# Reshaping a nanobody interface on a RidA family protein

The target is a RidA family protein from a Chloroflexota bacterium: MEKTTLRPPGIHKPFSSYSHGIAVDGANRIVFCAGQVAADAQGTIVGENDFETQVVQVISNLRAVLAEANATLEDVVQITMYVVNQENAPKARKILQEHFDHIRPASTLCVLAGLADPRLLVEITAFAVVG

The binder starts as this nanobody (VHH): QVQLVESGGGLVQAGGSLRLSCAASGAINKLFFITWFRQAPGKEREFVAAVPLIGSTTTYLPSVKGRFTISRDNAKNTVYLQMSSLKPEDTAVYYCGGFRPGYSPYTDNANYWGQGTQVTVSS

A model of the two together, with the target as the first chain:
Amino acid sequence: MEKTTLRPPGIHKPFSSYSHGIAVDGANRIVFCAGQVAADAQGTIVGENDFETQVVQVISNLRAVLAEANATLEDVVQITMYVVNQENAPKARKILQEHFDHIRPASTLCVLAGLADPRLLVEITAFAVVG
Amino acid sequence: QVQLVESGGGLVQAGGSLRLSCAASGAINKLFFITWFRQAPGKEREFVAAVPLIGSTTTYLPSVKGRFTISRDNAKNTVYLQMSSLKPEDTAVYYCGGFRPGYSPYTDNANYWGQGTQVTVSS
Repeated sequence: MEKTTLRPPGIHKPFSSYSHGIAVDGANRIVFCAGQVAADAQGTIVGENDFETQVVQVISNLRAVLAEANATLEDVVQITMYVVNQENAPKARKILQEHFDHIRPASTLCVLAGLADPRLLVEITAFAVVG
Repeated sequence: QVQLVESGGGLVQAGGSLRLSCAASGAINKLFFITWFRQAPGKEREFVAAVPLIGSTTTYLPSVKGRFTISRDNAKNTVYLQMSSLKPEDTAVYYCGGFRPGYSPYTDNANYWGQGTQVTVSS
């Protein structure tokens, strides 16, 4: 399996720990992760009114989903981040940088009016590719 | 199999300081959090502080925020709890709990527990 970071010369350099695109050749397994939210193994919302705690729980849940496919965050090629409240976007970027800086997946961040439950402040989807 | 061993407890006067250590060994790559809890006599075990094993986001029990600092040394597989301005109400057995991904590190449901270390704060 071969991954290629796409670096078009005619557009800006990435502003943070992401890539504009990742091309993959010869993958054996593709993993589609549903959007993860800040709920624990018992379905209890974690970090109510605590955005940063919610982000870390979402990343924990992503790791658990990937582990069921014998994958890790290292195999993630794309994420989409949904965040509630504009002031939380830079906080999300900082925490995600701590977990993804060496991976640099293709990434989208959108600020939304809300998620499916009003106590949820962040949701992250991911695609992973395993060789 | 993950093993957690707490150390650093003892007797200290109110206003004093202690540093607790939680040394992790075994299959520690299965963990995402190591969290400090405490249990006073006759009370339920309560959350004190959490840190993920990757990243720097920390969470504290409100009554200890500003007095306690959780940190980690990944080279030593050790999580520390620096306790300052100790009060008699901080007297408890302190436990570290290890949590796999997807588990909440803020509740008394760790996948792995240490045996605890006693902290006694005299007035």

The site centres on a target helix bearing Val56, Ser60, Arg63 and Ala64, flanked by a helical stretch from Lys94 to His99 and a loop around Asp40, Ala41, Gln42 and Val46. The binder's CDR1 lies against the central helix, CDR2 reaches toward target Glu98 and His99, and CDR3 spans the central helix and the loop. Numbering runs sequentially along each chain and follows no antibody scheme.

All structures and binding outcomes here are computed, so experiments might tell a different story. Each variant is compared with the reference, the best design so far.

## 1. Gly102 to Thr, Tyr106 to Ala

This variant comes out far behind the starting design in the prediction. Binder Gly102 uses its backbone to hydrogen-bond with target Ser60 and the backbone of Ala41, while binder Tyr106 rests against target Val46 and Thr53. After the swaps, the nanobody cannot be placed reliably. A branched threonine may crowd the close backbone approach, and alanine removes the ring, so either could be responsible.

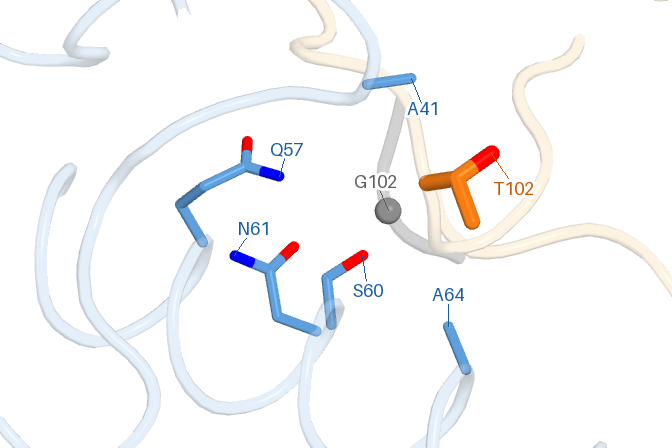
Gly102 to Thr is overlaid on the reference pose, with the old residue gray, the new one orange, and target residues including Ala41 and Ser60 blue. Only one of the repeated predictions is pictured each time, with dashes for its possible hydrogen bonds; the description keeps to bonds found in a majority of the models.

## 2. Thr57 to Ile, Arg100 to Tyr, Thr107 to Asn

The result is a better predicted binder and becomes the reference. Binder Ile57 keeps threonine's contacts with target Glu52 and Val56 and adds Ile95, plausibly because a larger nonpolar side chain can bridge the helices. Binder Tyr100 loses arginine's faint contact with target Ser60, while position 107 begins to brush target Asp40. Binder Gly102 also gains a hydrogen bond between its backbone and that of target Ser60. No single swap can be given the credit.

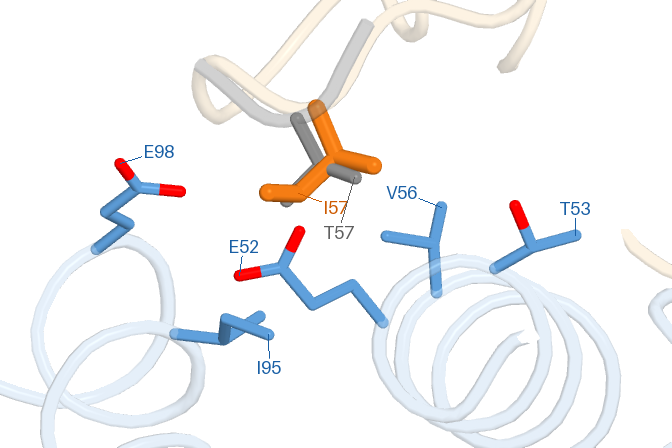
Thr57 to Ile is shown beside target Glu52, Val56 and Ile95.

## 3. Lys30 to Glu, Pro52 to Asp, Ser104 to Gly

These swaps bring a predicted gain, and all three carry forward. Binder position 30 still has no steady partner, 52 still meets target Val56, and 104 still grazes target Asp40, Val46 and Gln57.

Nearby, binder Ile54 picks up target Glu98, and binder Ser56 trades its backbone hydrogen bond to target Glu98 for a bond to His99. Binder Ile57 exchanges target Ile95 for Thr53, which loses its hydrogen bond to binder Thr59. These mixed changes do not clearly explain the gain.

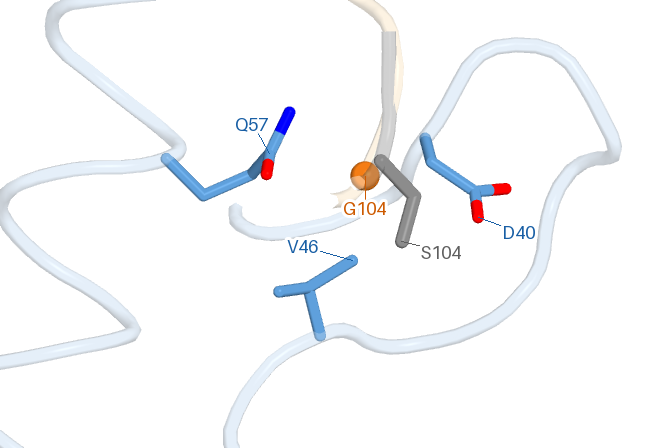
Ser104 to Gly is shown near target Asp40, Val46 and Gln57.

## 4. Phe32 to Tyr, Ser56 to His, Pro101 to Phe

The predicted loss is large. In the reference, binder Phe32 nestles among target Val56, Ser60, Arg63 and His99, binder Ser56 bonds to target His99, and binder Pro101 lies against target Arg63 and Ala64. The variant has no dependable binding position. Every swap adds bulk, so crowding is a reasonable guess.

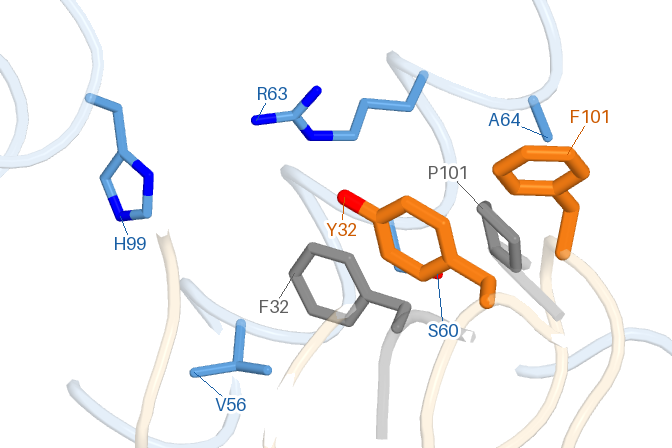
Phe32 to Tyr and Pro101 to Phe appear with target Val56, Ser60, Arg63, Ala64 and His99.

## 5. Phe32 to Ser, Ser56 to Arg

This pair makes a much poorer predicted binder. Neither new residue holds a steady contact, and the nanobody shifts. Binder Asp52 leaves target Val56 for a salt bridge with Arg63, binder Ile54 moves from target Glu98 and His99 to Arg63, and binder Ile57 reaches target His99. Losing the ring may remove an anchor that the new salt bridge cannot replace, though the arginine could also contribute.

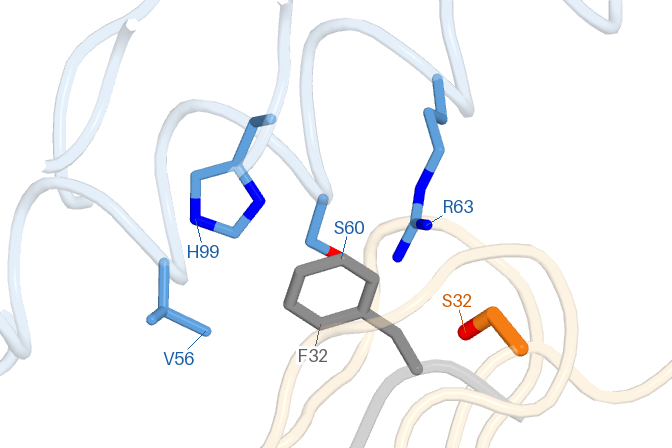
Phe32 to Ser is shown with target Val56, Ser60, Arg63 and His99.

## 6. Phe32 to Leu, Gly104 to Arg

The prediction puts this variant far behind, with its placement uncertain. Leucine stays hydrophobic but may not cover the surface between target Val56 and His99 as a flat ring does. Arginine brings a long, charged side chain to where glycine only skimmed target Asp40, Val46 and Gln57, and it may lack room.

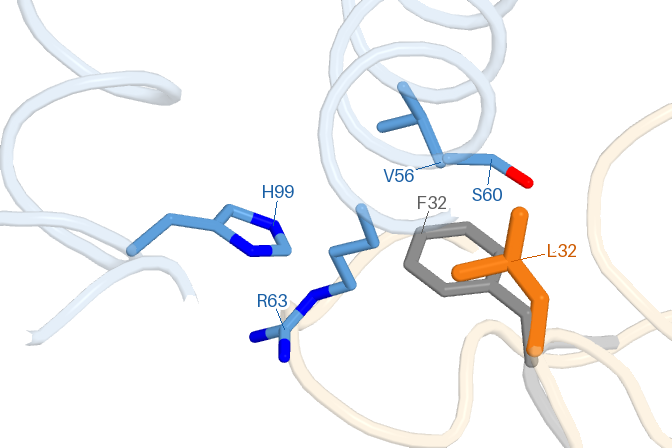
Phe32 to Leu is overlaid on the reference pose near target Val56, Arg63 and His99.

## 7. Thr59 to Ile, Gly102 to Ala

A large predicted loss follows, and no convincing complex emerges. Binder Thr59 has only glancing contact with target Asp50 and Thr53, whereas binder Gly102 hydrogen-bonds to target Ala41 and Ser60. That makes alanine the likelier culprit, since even a methyl group can obstruct a tight approach, but the swap is not tested alone.

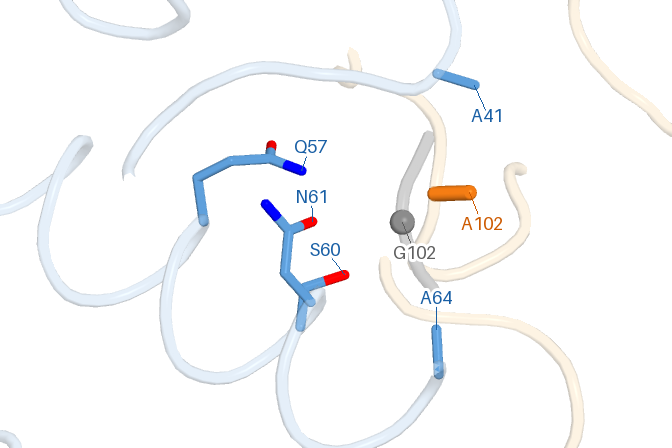
Gly102 to Ala is overlaid on the reference pose beside target Ala41, Ser60 and Asn61.

## 8. Asp52 to Val, Ile57 to Thr, Asn107 to Arg

This is a far poorer predicted binder, without a settled orientation. In the reference, binder Asp52 and Ile57 share target Val56, and binder Asn107 lightly meets target Asp40 and Gln42. Threonine offers less nonpolar surface, and valine removes a charge. Arginine might look like a partner for target Asp40, but a nearby opposite charge does not guarantee a salt bridge.

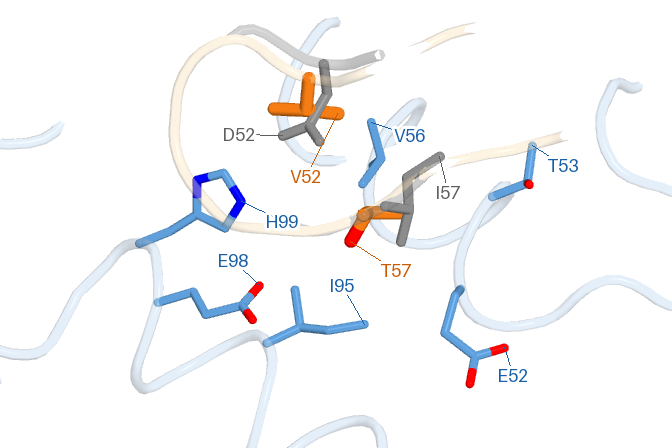
Ile57 to Thr and Asp52 to Val appear with target Glu52, Thr53, Val56 and His99.

## 9. Ile34 to Met, Asp52 to Pro, Ile57 to Thr

The variant falls far behind in the prediction. Binder Ile34 has no steady target contact, and the other swaps restore starting residues that once touched target Val56. Even so, no reliable complex is found. The contacts do not explain this, though a residue's value may depend on what has changed around it.

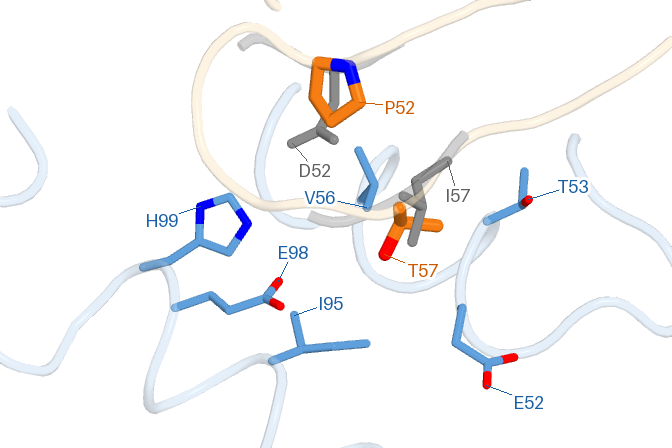
Ile57 to Thr and Asp52 to Pro are shown near target Glu52, Thr53 and Val56.

## 10. Phe33 to Ile, Gly102 to Asp, Tyr106 to Ser

Together these cause a large predicted loss and leave the binding position unresolved. The binder gives up the rings that met target Val56 and Val46, from Phe33 and Tyr106 respectively. Aspartate also puts a charge where glycine approached target Ala41 and Ser60, and burying it there could be costly.

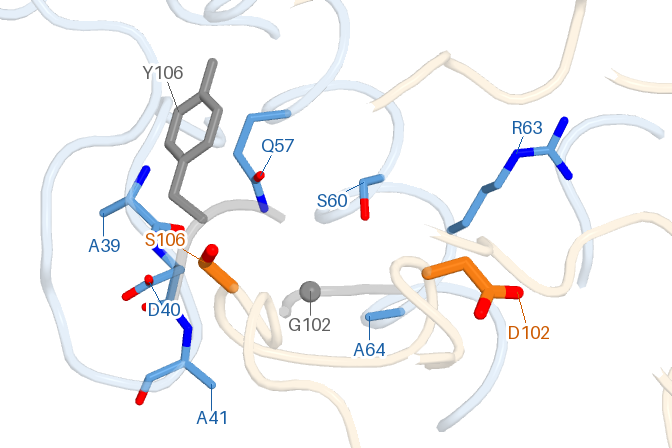
Gly102 to Asp and Tyr106 to Ser are overlaid on the reference pose near target Asp40, Ala41 and Ser60.

## 11. Ile34 to Met, Ser56 to Tyr

This variant comes out far ahead in the prediction and replaces variant 3 as the reference. Where serine hydrogen-bonded to target His99, binder Tyr56 lies against target Lys94, Ile95 and Glu98. A broad ring suits isoleucine and the carbon stems of the two charged residues. Binder Asp52 gains contact with target His99, binder Ile57 moves from target Thr53 back to Ile95, and binder Asn109 loses its hydrogen bond to target Gln42.

Tyrosine is the more visible explanation, but binder Met34, though lacking a steady target contact, could help by adjusting the loops from within.

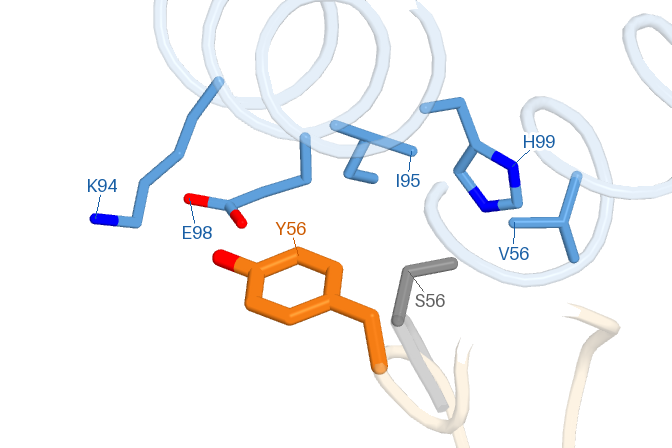
Ser56 to Tyr is shown beside target Lys94, Ile95, Glu98 and His99.

## 12. Phe33 to Thr, Asn107 to Gln

The outcome is a much poorer predicted binder with no trustworthy placement. In the new reference, binder Asn107 hydrogen-bonds to target Asp40 and Gln42. Glutamine carries the same amide one carbon farther out and may overshoot them. Threonine also removes the binder's Phe33 ring from target Val56, so the cause remains open.

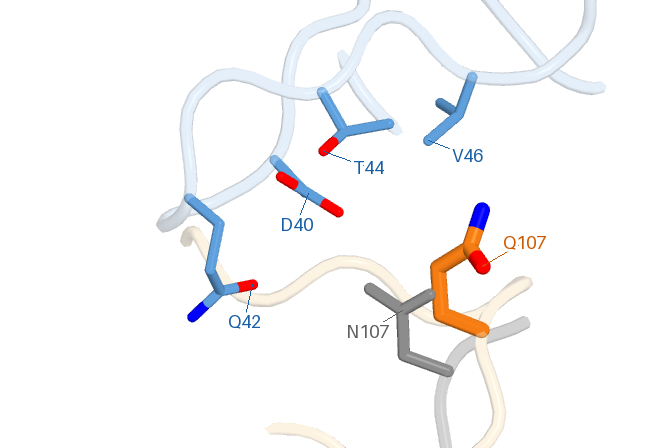
Asn107 to Gln is shown with target Asp40 and Gln42.

## 13. Ile54 to Asn, Tyr103 to His, Asn107 to Tyr

Here the prediction shows a large loss and no well-defined complex. Binder position 54 turns polar where isoleucine leaned on target Glu98 and His99, and position 103 gets a smaller ring where tyrosine covered target Ala41. A bulky binder Tyr107 probably cannot reproduce asparagine's bonds to the target loop.

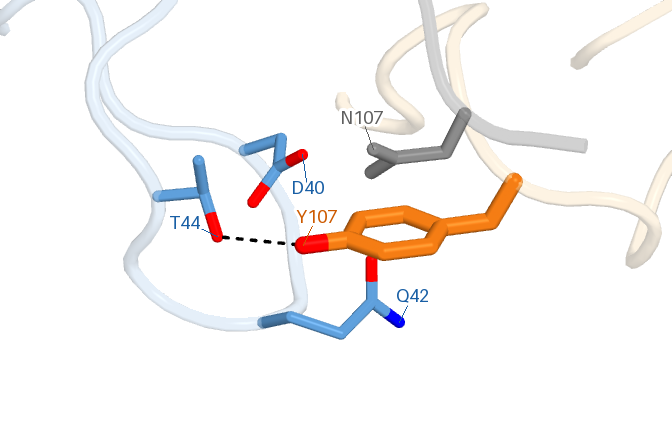
Asn107 to Tyr appears near target Asp40, Gln42 and Thr44.

## 14. Pro101 to Leu, Gly102 to Ala, Asn107 to Tyr

This combination lands far behind in the prediction, and its contacts cannot be assigned. The binder's rigid Pro101 and flexible Gly102 may shape CDR3 to meet target Arg63 and Ala64 while bonding to Ala41 and Ser60. Both are replaced, along with the amide that bonds to target Asp40 and Gln42.

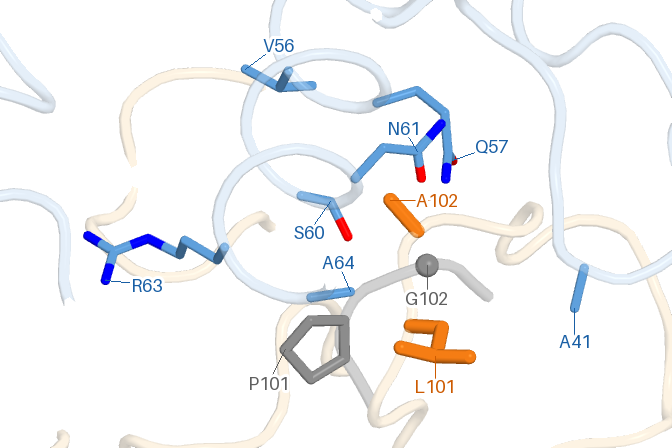
Gly102 to Ala and Pro101 to Leu are overlaid on the reference pose near target Ala41, Ser60, Arg63 and Ala64.

## 15. Ile54 to Gln, Pro101 to Ala, Asn109 to Ser

The swaps give a large predicted loss, with no clear docking arrangement. Binder Asn109 no longer has a steady partner, so suspicion falls on the other two. Glutamine makes the contact with target Glu98 and His99 more polar, while alanine loses proline's restraint and some surface against target Arg63 and Ala64.

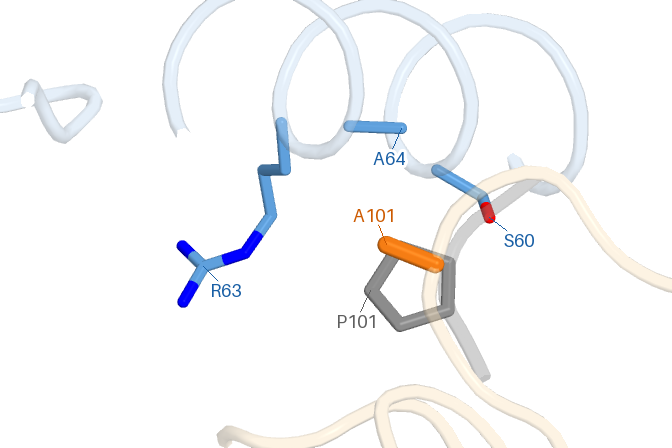
Pro101 to Ala is shown beside target Ser60, Arg63 and Ala64.

## 16. Ile54 to Tyr, Tyr56 to Ser

This variant is a far poorer predicted binder and cannot be positioned with confidence. Serine removes the ring from target Lys94, Ile95 and Glu98. Since earlier references dock with binder Ser56, the new Tyr54 may add trouble of its own by crowding target Glu98 and His99.

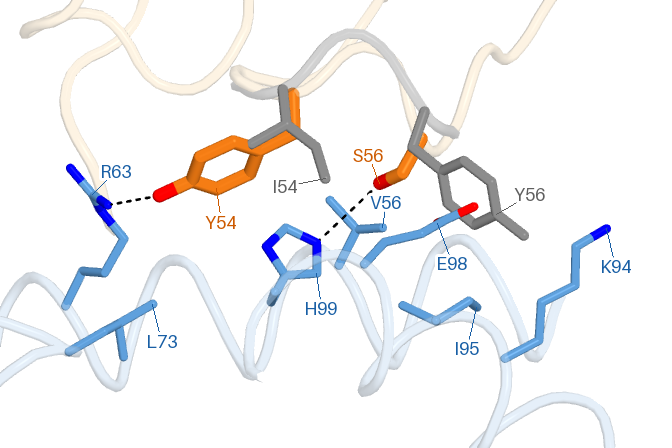
Ile54 to Tyr and Tyr56 to Ser appear with target Lys94, Ile95, Glu98 and His99.

## 17. Ile54 to Phe, Ile57 to Ser, Pro101 to Ile

A large predicted loss results, leaving the interface undefined. Serine is probably too small and polar to span target Glu52, Val56 and Ile95 as binder Ile57 does. The other swaps stay nonpolar but change the shapes presented to target His99 and Arg63, which may also matter.

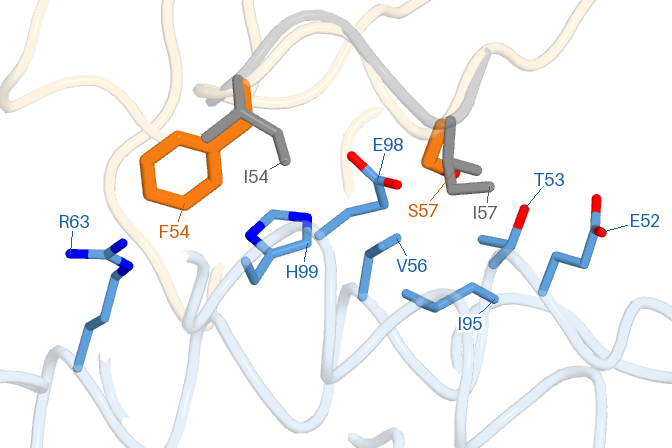
Ile57 to Ser and Ile54 to Phe are overlaid on the reference pose near target Val56, Ile95, Glu98 and His99.

## 18. Leu53 to Thr, Tyr56 to Phe

The pair comes out behind in the prediction. Binder Phe56 retains tyrosine's contacts with target Lys94, Ile95 and Glu98. Binder Thr53 only brushes target Arg63 and His99, whereas leucine sat against Arg63. That thinner contact could explain the loss, although the missing tyrosine hydroxyl cannot be excluded.

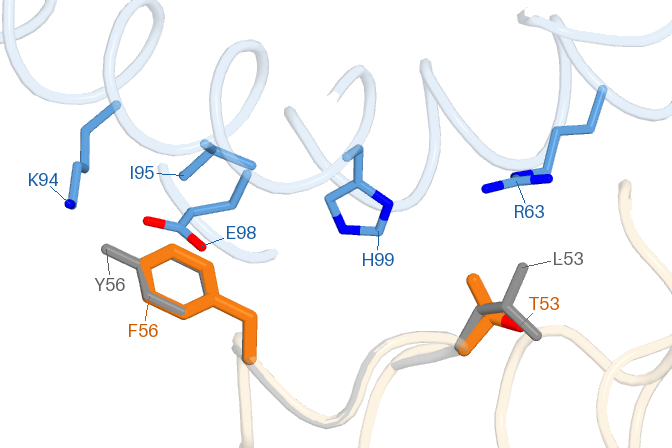
Tyr56 to Phe and Leu53 to Thr are shown with target Arg63, Lys94, Ile95 and Glu98.

## The resulting design

Variant 11 is the best overall and a far better predicted binder than the start, with a confidently modelled interface: QVQLVESGGGLVQAGGSLRLSCAASGAINELFFMTWFRQAPGKEREFVAAVDLIGYITTYLPSVKGRFTISRDNAKNTVYLQMSSLKPEDTAVYYCGGFYPGYGPYNDNANYWGQGTQVTVSS

It carries Lys30 to Glu, Ile34 to Met, Pro52 to Asp, Ser56 to Tyr, Thr57 to Ile, Arg100 to Tyr, Ser104 to Gly and Thr107 to Asn.

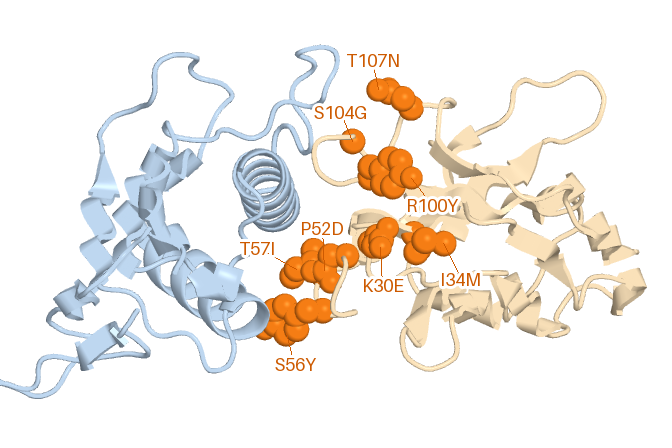
The final complex shows the target in pale blue and the binder in pale orange, with side chains that differ from the start as orange spheres.

## What this target wants from a binder

On the helices, the predictions favor well-fitted aromatic and aliphatic side chains. Binder Phe32 and Phe33 cover the area around target Val56, binder Ile57 bridges target Val56 and Ile95, and binder Tyr56 lays a ring across target Lys94, Ile95 and Glu98. Binder Leu53 meets target Arg63, while binder Ile54 and Asp52 meet target His99, the aspartate adding a hydrogen bond.

In CDR3 they favor a close backbone fit and short polar contacts: binder Pro101 against target Arg63 and Ala64, binder Gly102 bonded to target Ala41 and Ser60, and binder Asn107 bonded to target Asp40 and Gln42. Binder Tyr103 and Tyr106 add rings against target Ala41 and Val46.

The predictions argue against adding a side chain at binder position 102, shrinking Ile57 to a polar residue, enlarging Asn107, or replacing Phe32, Phe33, Ile54, Pro101 or Tyr106. Every variant that does so is a much poorer predicted binder, though each carries other swaps too, so the cost of any single change remains an inference.